Scientist: How does a small protein hold on to a surface where greasy side chains lie among charged ones, beside a strand whose backbone offers hydrogen bonds? That is the problem at this site on a cathepsin L1-like protein.

The target sequence is: MSLVGLGLASNLGSLGYEPGTDLNDCYYQEEYSVASDTGFVDIPSGNENALKEAVATIGPISVTIDASKSSFASYKSGVYYEPTCGNAIQNLTHGVLVVGYGTEKGRDFWLVKNSWGKMWGDQGYIKMSRNKSNQCGIATKASFPLV

The starting minibinder is: MSLIERAKRELEKMRETLKREYGVDFEIIRFYDDDGESITFEIDSDDEETYIRALRLILRSLRRVLREERDRQ

Folding the sequences together gives this model.
Amino acid sequence: MSLVGLGLASNLGSLGYEPGTDLNDCYYQEEYSVASDTGFVDIPSGNENALKEAVATIGPISVTIDASKSSFASYKSGVYYEPTCGNAIQNLTHGVLVVGYGTEKGRDFWLVKNSWGKMWGDQGYIKMSRNKSNQCGIATKASFPLV
Amino acid sequence: MSLIERAKRELEKMRETLKREYGVDFEIIRFYDDDGESITFEIDSDDEETYIRALRLILRSLRRVLREERDRQ
């Protein structure tokens, strides 16, 4: 597996104070997901190349995906490919964090940190298809906070 | 000056730079919702390569603002 363009990770998702387990030199700032006075920058919607630039330049990017298919809940490893999920605003069900991207066995992926603990998926992560027509809406509603 | 106001100021400077040096413009779009104020930008280019280059420069200027804020904390 090759990870290219790994951005900063605000690895505070399933936080149980696991110090220093970040994949990169992530910052250690407190999670501010409930801060109503925080400003946000939205990435141009639906454009996976724009999302790639944001991950590479800024670091972790908050996205919302269609995680409604049972294949997402049962994910274990590999590059997740679910062509039946929706990619429009009304299909999005679950917020996650894109922390990187890469290619594995010829399949482009987004490295996504879920919030369902380390026992879910691949150590709490999922590799989601990239450059497969904005699958599951990965680039539909992407943003990062100004903090 | 708030972080979002500093970001807006840097985006206006970048807008001038992109117009002058690269011949491309973008609009800064602001809207408010229950989560607070959001900024997005509409880059005036139908060439994907030019669009992505402009976006990269915009994102780098925002990254500078974020890094400067961290250095102040």
């Amino acid at each position: 597996m090759s990870l290219v363009g790994l951005g900063l990770a605000s690895n505070l998702g399933s936080l149980g104070y696991e110090p220093g387990t970040d994949l990169n030199d992530c910052y250690y700032q407190e999670e501010y997901s409930v801060a109503s006075d925080t400003g946000f920058v939205d990435i141009p919607s639906g454009n996976e190349n724009a999302l790639k630039e944001a991950v590479a330049t800024i670091g972790p990017i908050s996205v919302t995906i269609d995680a409604s298919k049972s294949s997402f809940a049962s994910y274990k490893s590999g590059v997740y490919y679910e062509p039946t999920c929706g990619n429009a605003i009304q299909n999005l069900t679950h917020g996650v964090l894109v922390v990187g991207y890469g290619t594995e066995k010829g399949r482009d992926f987004w490295l996504v940190k879920n919030s369902w603990g380390k026992m879910w998926g691949d150590q709490g992560y999922i590799k989601m298809s990239r450059n497969k027509s904005n699958q599951c809406g990965i680039a539909t509603k992407a943003s990062f906070p100004l903090v | 000056m708030s972080l979002i106001e500093r970001a807006k100021r840097e985006l206006e400077k970048m807008r001038e730079t992109l117009k002058r040096e690269y011949g491309v413009d973008f609009e800064i779009i602001r809207f408010y919702d229950d989560d607070g104020e959001s900024i997005t930008f509409e880059i005036d280019s139908d060439d994907e390569e030019t669009y992505i280059r402009a976006l990269r420069l915009i994102l780098r200027s925002l990254r500078r603002v974020l890094r400067e804020e961290r250095d102040r904390q």

Colleague: The binder pairs its second strand with the target's backbone at Phe40 and Asp42. Its second helix lies along the target helix bearing Glu53 and Thr57, and its first helix meets the target's Leu146 and Val147. All structures and effects on binding here are computed, not measured, and reflect how a structure prediction model judges the interface. Each mutant is compared with the template, the best design up to that point.

Scientist: Take the binder's glycine 36 to histidine. The glycine, in the second strand, only grazes the target's Ser36 and Thr38.

Colleague: This mutant is predicted to bind better and becomes the template. His36 rests against the target's Phe40, so the likely gain is a ring covering aromatic surface that glycine cannot reach.

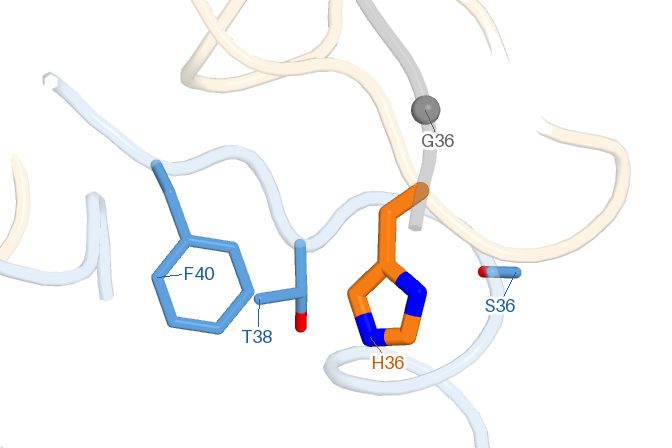
Glycine 36 to histidine near the target's Ser36, Thr38 and Phe40, with the old residue gray, the new one orange and target residues blue. Each close-up shows one of several predicted models, with close polar atoms joined by dashes; the text goes by what most predictions agree on, which may be fewer bonds.

Scientist: What about phenylalanine 41 to tryptophan? In that same strand, the phenylalanine sits against the target's Val41 and Pro44.

Colleague: Predicted binding is far worse, and the model cannot place the binder with confidence. The larger double ring may not fit the space that phenylalanine fills.

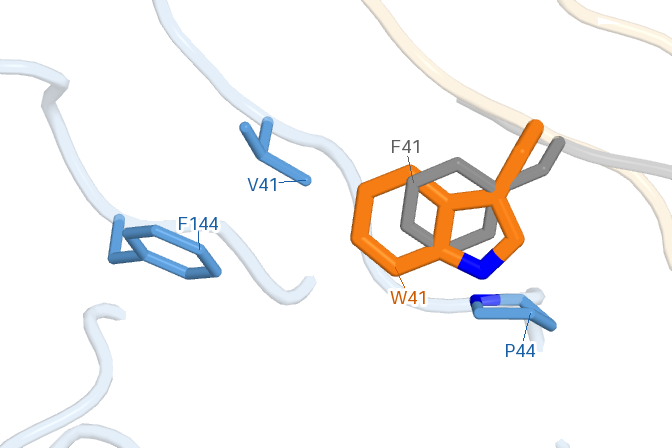
Phenylalanine 41 to tryptophan, laid onto the template's pose, with the target's Val41, Pro44 and Phe144.

Scientist: Suppose we combine arginine 63 to histidine with arginine 70 to lysine. In the second helix, Arg63 leans on the target's Thr57 and hydrogen-bonds to its backbone, while Arg70 just brushes the target's Leu12.

Colleague: The pair is predicted to bind worse. His63 touches the target's Ile58 instead, Lys70 has no lasting contact, and the binder's Arg60 now meets Thr57. The lost hydrogen bond is a plausible cause, though the two substitutions are not separated.

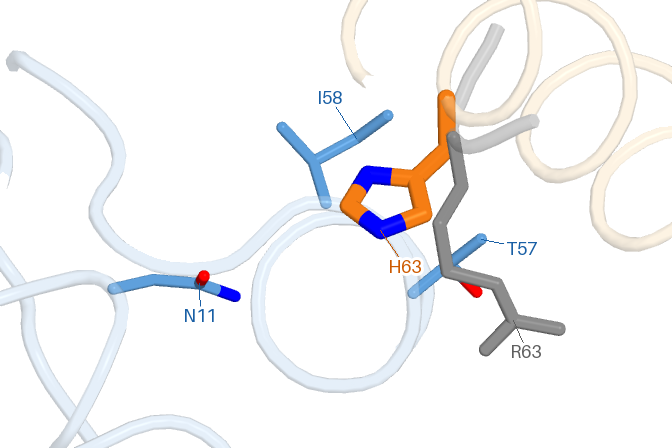
Arginine 63 to histidine, with the target's Asn11, Thr57 and Ile58.

Scientist: And leucine 59 to glutamine? From the second helix, that leucine nestles among the target's Glu53, Ala54, Thr57, Ile58 and Phe144.

Colleague: The prediction is much worse binding, with no reliable placement of the binder. Glutamine would bring a polar amide into a largely nonpolar hollow, probably giving up water without finding replacement hydrogen bonds.

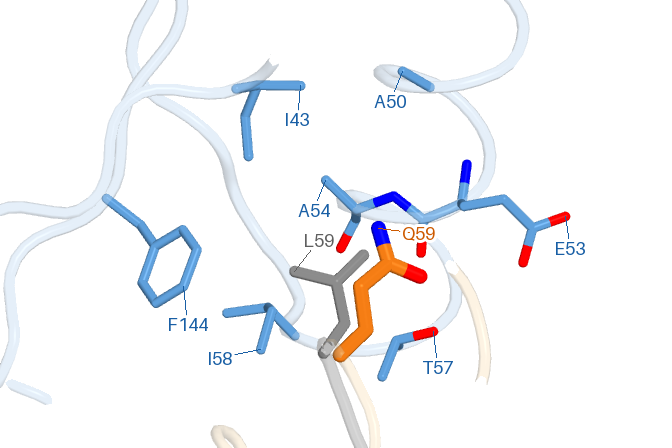
Leucine 59 to glutamine, laid onto the template's pose, among target residues including Ala54, Ile58 and Phe144.

Scientist: Consider serine 2 to alanine together with isoleucine 39 to valine. Ser2, near the binder's start, skims the target's Asp37, and Ile39 pairs its backbone with the target's Phe40 and Asp42.

Colleague: This one is expected to bind worse. Val39 keeps the strand pairing, and Ala2 makes no persistent contact. Elsewhere, the binder's Tyr51 loses the target's Pro44, and its Leu59 loses Phe144. A smaller side chain at 39 might alter how the binder settles, but neither substitution can be blamed alone.

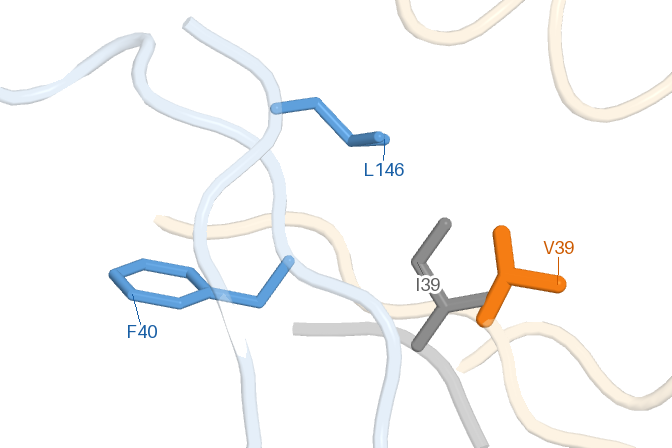
Isoleucine 39 to valine, with the target's Phe40 and Leu146.

Scientist: How does serine 38 to isoleucine fare? The serine sits in the pairing strand, in faint contact with the target's Phe40 and Asp42.

Colleague: It is predicted to bind far worse, and the docking becomes uncertain. Isoleucine branches close to the backbone and cannot hydrogen-bond through its side chain, which may suit it poorly beside the charged Asp42.

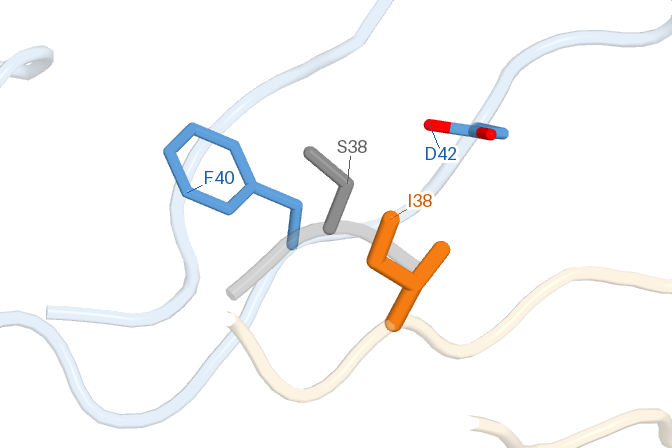
Serine 38 to isoleucine, with the target's Phe40 and Asp42.

Scientist: In the first helix, Leu3 lies against the target's Leu146 and Val147. What does leucine 3 to methionine do?

Colleague: Predicted binding is about the same, so the leucine stays. Met3 touches the same residues, suggesting that either nonpolar side chain can cover this patch.

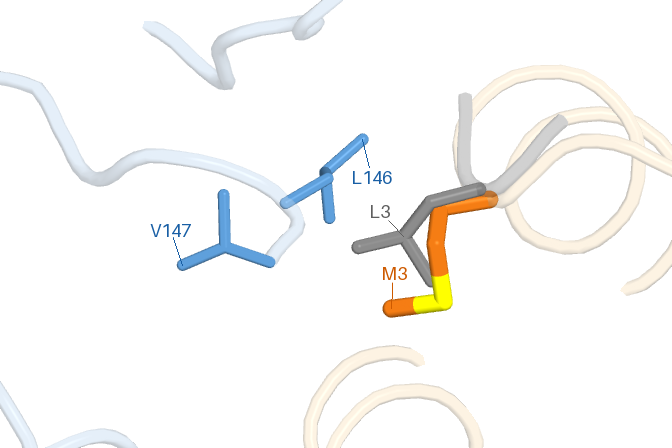
Leucine 3 to methionine, with the target's Leu146 and Val147.

Scientist: Then take leucine 62 to tyrosine, where the second helix presses on the target's Val41.

Colleague: Much worse binding is predicted, and no trustworthy arrangement emerges. A rigid ring tipped with a hydroxyl is probably too bulky or too polar for this nonpolar spot.

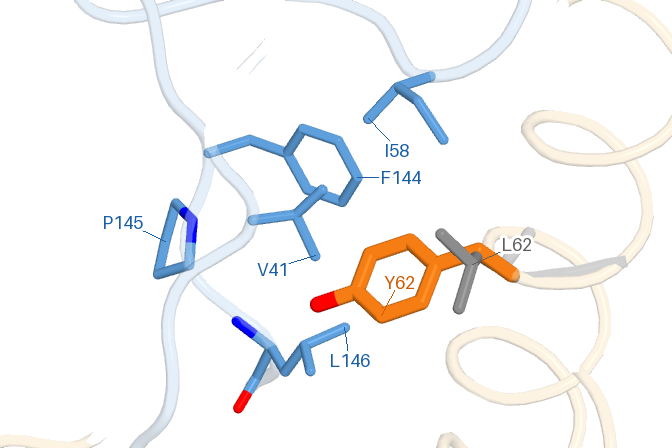
Leucine 62 to tyrosine, laid onto the template's pose, with target residues including Val41, Ile58 and Phe144.

Scientist: What about arginine 63 to leucine? The template still has that arginine bonded to the backbone of the target's Thr57.

Colleague: The mutant is predicted to bind far worse. Leu63 hardly reaches the target's Thr57 and Ile58, and its side chain cannot donate a hydrogen bond. Together with the histidine mutant, this suggests that arginine's long reach and polar tip matter here.

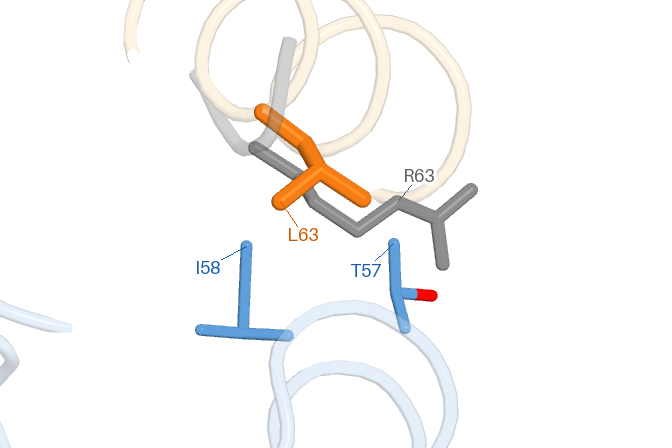
Arginine 63 to leucine, with the target's Thr57 and Ile58.

Scientist: Now pair leucine 59 to methionine with arginine 70 to isoleucine. Leu59 fills the hollow by the target's Ile58 and Phe144, and Arg70 has only its slight touch on the target's Leu12.

Colleague: Binding is predicted to be much worse, with the binder's position left unresolved. Methionine is nonpolar too, so the hollow may need leucine's particular shape. The substitution at 70 could also be responsible.

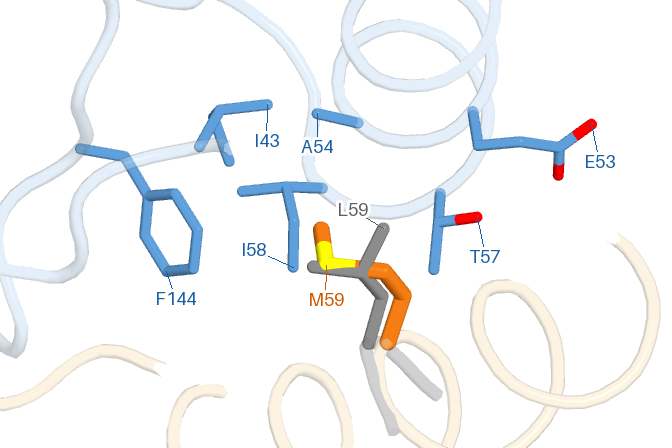
Leucine 59 to methionine, laid onto the template's pose, with target residues including Ala54, Ile58 and Phe144.

Scientist: How about tyrosine 32 to methionine with leucine 66 to methionine? Tyr32, in the first strand, has no regular partner on the target. Leu66, in the second helix, contacts the target's Phe144 and Leu146.

Colleague: Together they are predicted to bind better, and both enter the template. Met66 keeps those contacts and adds the target's Ile58, while Met32 remains out of steady contact. The binder's His36 also gains a hydrogen bond to the backbone of the target's Thr38. Methionine's flexible chain may fit the patch around 66 well, but the credit belongs to the pair.

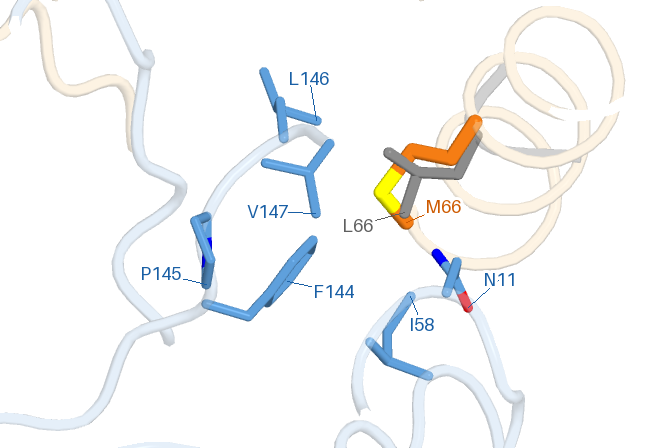
Leucine 66 to methionine, with target residues including Ile58, Phe144 and Leu146.

Scientist: What happens with serine 38 to histidine? The serine still makes only glancing contact with the target's Phe40 and Asp42.

Colleague: Predicted binding is better, and this becomes the template. His38 lies against both residues and hydrogen-bonds to Asp42. The binder's Phe31 also reaches Asp42, His36 bonds to the backbone of the target's Ser36, and Met66 trades the target's Ile58 for Val147. Histidine probably suits both neighbors, offering a flat ring to the phenylalanine and a donor to the carboxylate.

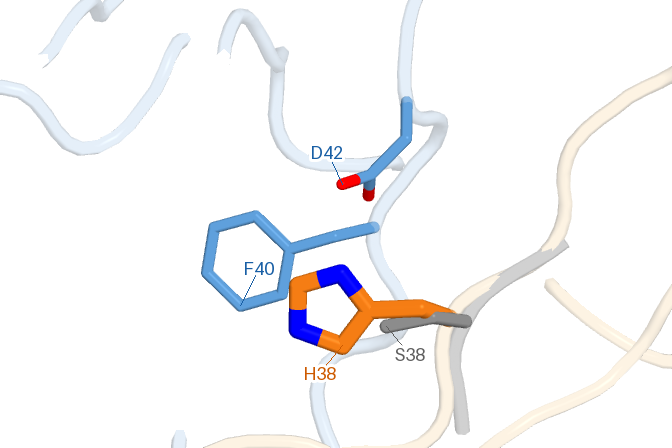
Serine 38 to histidine, with the target's Phe40 and Asp42.

Scientist: Next door is isoleucine 39 to arginine. Besides its backbone pairing with the target's Phe40 and Asp42, Ile39 now touches the target's Val41.

Colleague: That is predicted to bind far worse, and the binder shifts position. Arg39 loses the pairing and merely grazes the target's Leu8. The binder's Ile4 and Ala7 leave Leu146, and His36 loses its bond to the target's Ser36. A long, charged side chain apparently cannot be housed against Val41.

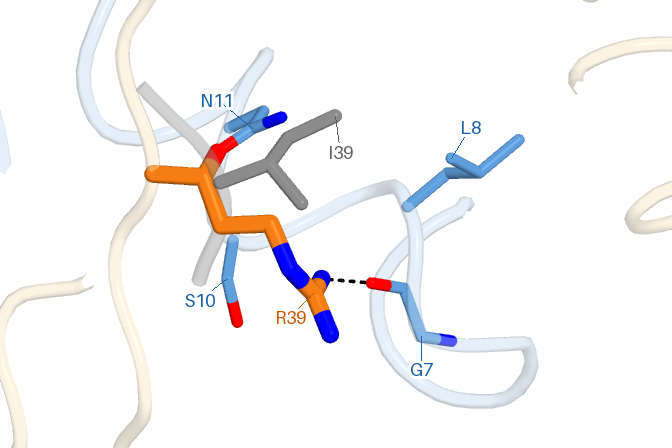
Isoleucine 39 to arginine, with the old binder laid onto the new pose, near the target's Gly7, Leu8, Ser10 and Asn11.

Scientist: Take arginine 56 to tyrosine. This arginine in the second helix lies along the target's Glu53 and forms a salt bridge with it.

Colleague: There is little change in predicted binding, and the template stands. Tyr56 rests on the target's Glu53 and Thr57, while the binder's Met66 loses Val147. Either the ring's contacts compensate or the salt bridge contributes little.

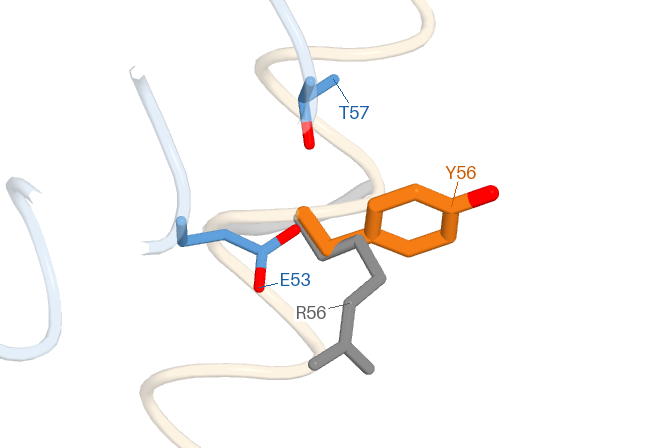
Arginine 56 to tyrosine, with the target's Glu53 and Thr57.

Scientist: And tyrosine 51 to glutamine, in the same helix? In this template the tyrosine only brushes the target's Pro44 and Asn47.

Colleague: The two are predicted to bind about equally, so tyrosine is kept. Gln51 skims Asn47. The binder's Ile52 gains the target's Ala50 and its Leu55 gains Pro44, while His36 loses the bond to the target's Ser36. The ring seems to contribute little at this margin.

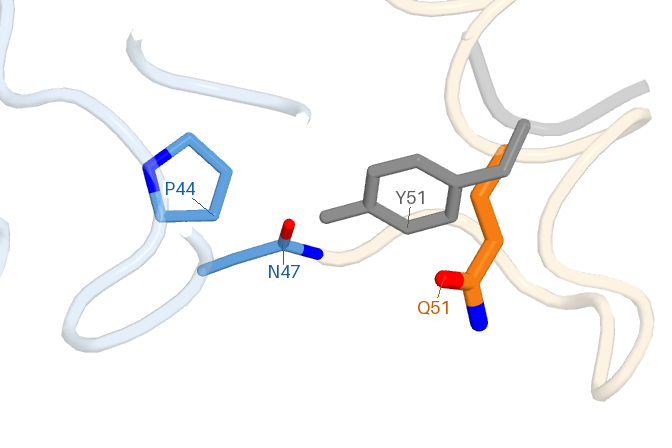
Tyrosine 51 to glutamine, with the target's Pro44 and Asn47.

Scientist: What if we reverse a charge with arginine 56 to glutamate, replacing the salt-bridge partner of the target's Glu53?

Colleague: Predicted binding again holds roughly level, and arginine remains. Glu56 still lies against Glu53 despite their like charges, and the binder's Met66 loses the target's Val147. Since tyrosine is tolerated too, the salt bridge looks dispensable, perhaps because water screens the charges.

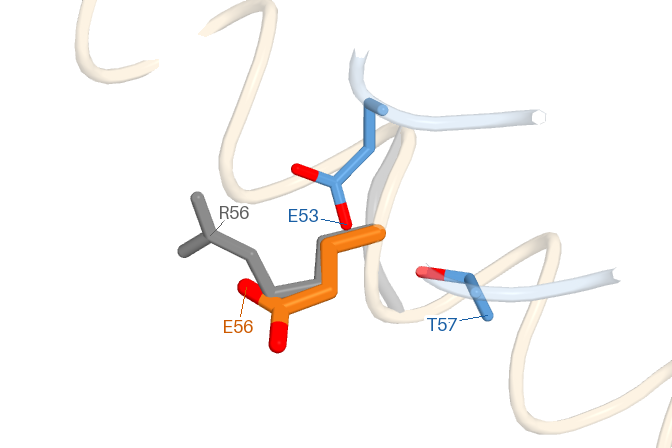
Arginine 56 to glutamate, with the target's Glu53 and Thr57.

Scientist: Consider leucine 3 to methionine with histidine 38 to glutamate. Leu3 covers the target's Leu146 and Val147, and His38 contacts the target's Phe40 and bonds to Asp42.

Colleague: The combination is predicted to bind worse. Met3 keeps its contacts, but Glu38 puts a negative charge beside Asp42 and loses the hydrogen bond. The binder's Ile4 leaves Leu146, Phe31 leaves Asp42, and Asp33 loses a salt bridge to the target's Lys141. Methionine alone made little difference in an earlier template, so the glutamate is the likelier cause.

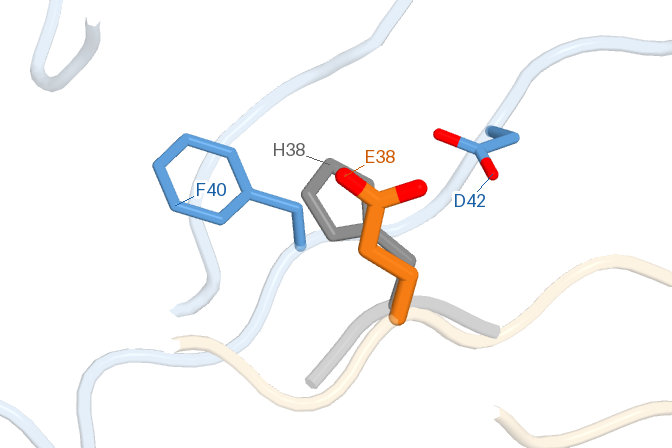
Histidine 38 to glutamate, with the target's Phe40 and Asp42.

Scientist: What about histidine 38 to isoleucine, replacing that same ring beside the target's Phe40 and Asp42?

Colleague: Far worse binding is predicted, and the model finds no dependable placement. Isoleucine now fares badly against both serine and histidine, which supports the idea that this spot needs a side chain able to coexist with a carboxylate.

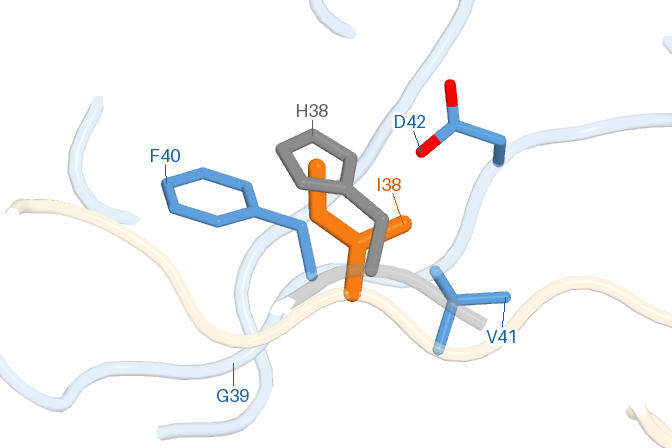
Histidine 38 to isoleucine, laid onto the template's pose, with the target's Gly39, Phe40, Val41 and Asp42.

Scientist: And aspartate 33 to glutamate? The aspartate, in the first strand, forms the salt bridge with the target's Lys141.

Colleague: Predicted binding is essentially unchanged, so aspartate stays. Glu33 keeps the bridge, presumably because the flexible lysine accommodates the extra length.

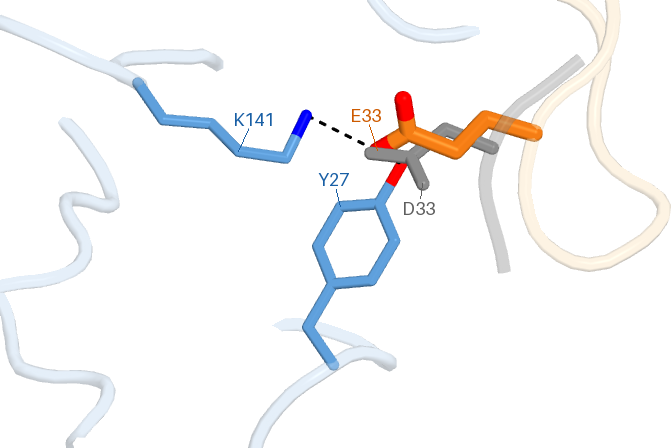
Aspartate 33 to glutamate, with the target's Tyr27 and Lys141.

Scientist: Which design comes out best overall?

Colleague: The one carrying glycine 36 to histidine, tyrosine 32 to methionine, leucine 66 to methionine and serine 38 to histidine. It is predicted to bind far better than the start, with a confidently modelled interface.

Its sequence is: MSLIERAKRELEKMRETLKREYGVDFEIIRFMDDDHEHITFEIDSDDEETYIRALRLILRSLRRVMREERDRQ

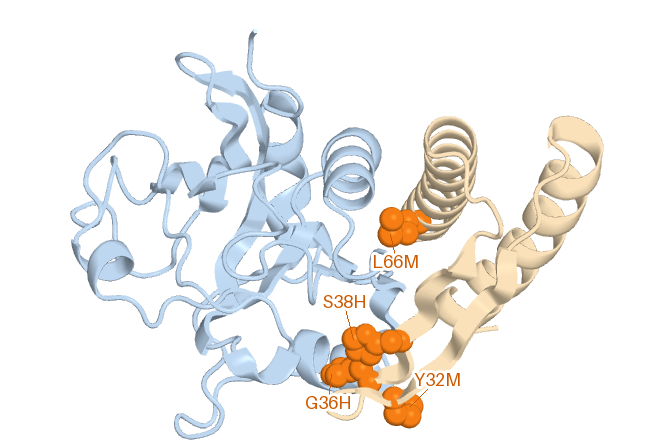
The whole final complex, with the target pale blue, the binder pale orange and the side chains that differ from the start as orange spheres.

Scientist: So what does this target want from a binder?

Colleague: The predictions favor a strand paired with the target's Phe40 and Asp42, carrying histidines at binder positions 36 and 38. Both rings cover Phe40, and His38 bonds to Asp42. They also favor closely fitted nonpolar side chains: the binder's Ile39, Phe41 and Leu62 against the target's Val41, and Leu59 in the hollow by Ile58 and Phe144. The patch around the target's Leu146 takes leucine or methionine from binder position 3, and methionine from 66, though that substitution appears only alongside Met32. Position 63 favors arginine, which reaches the backbone of the target's Thr57.

The binder's positions 51 and 56 look tolerant, and either acid serves at 33. The predictions argue against larger rings at 41 and 62, glutamine at 59, arginine at 39, leucine at 63, and isoleucine or, probably, a negative charge at 38.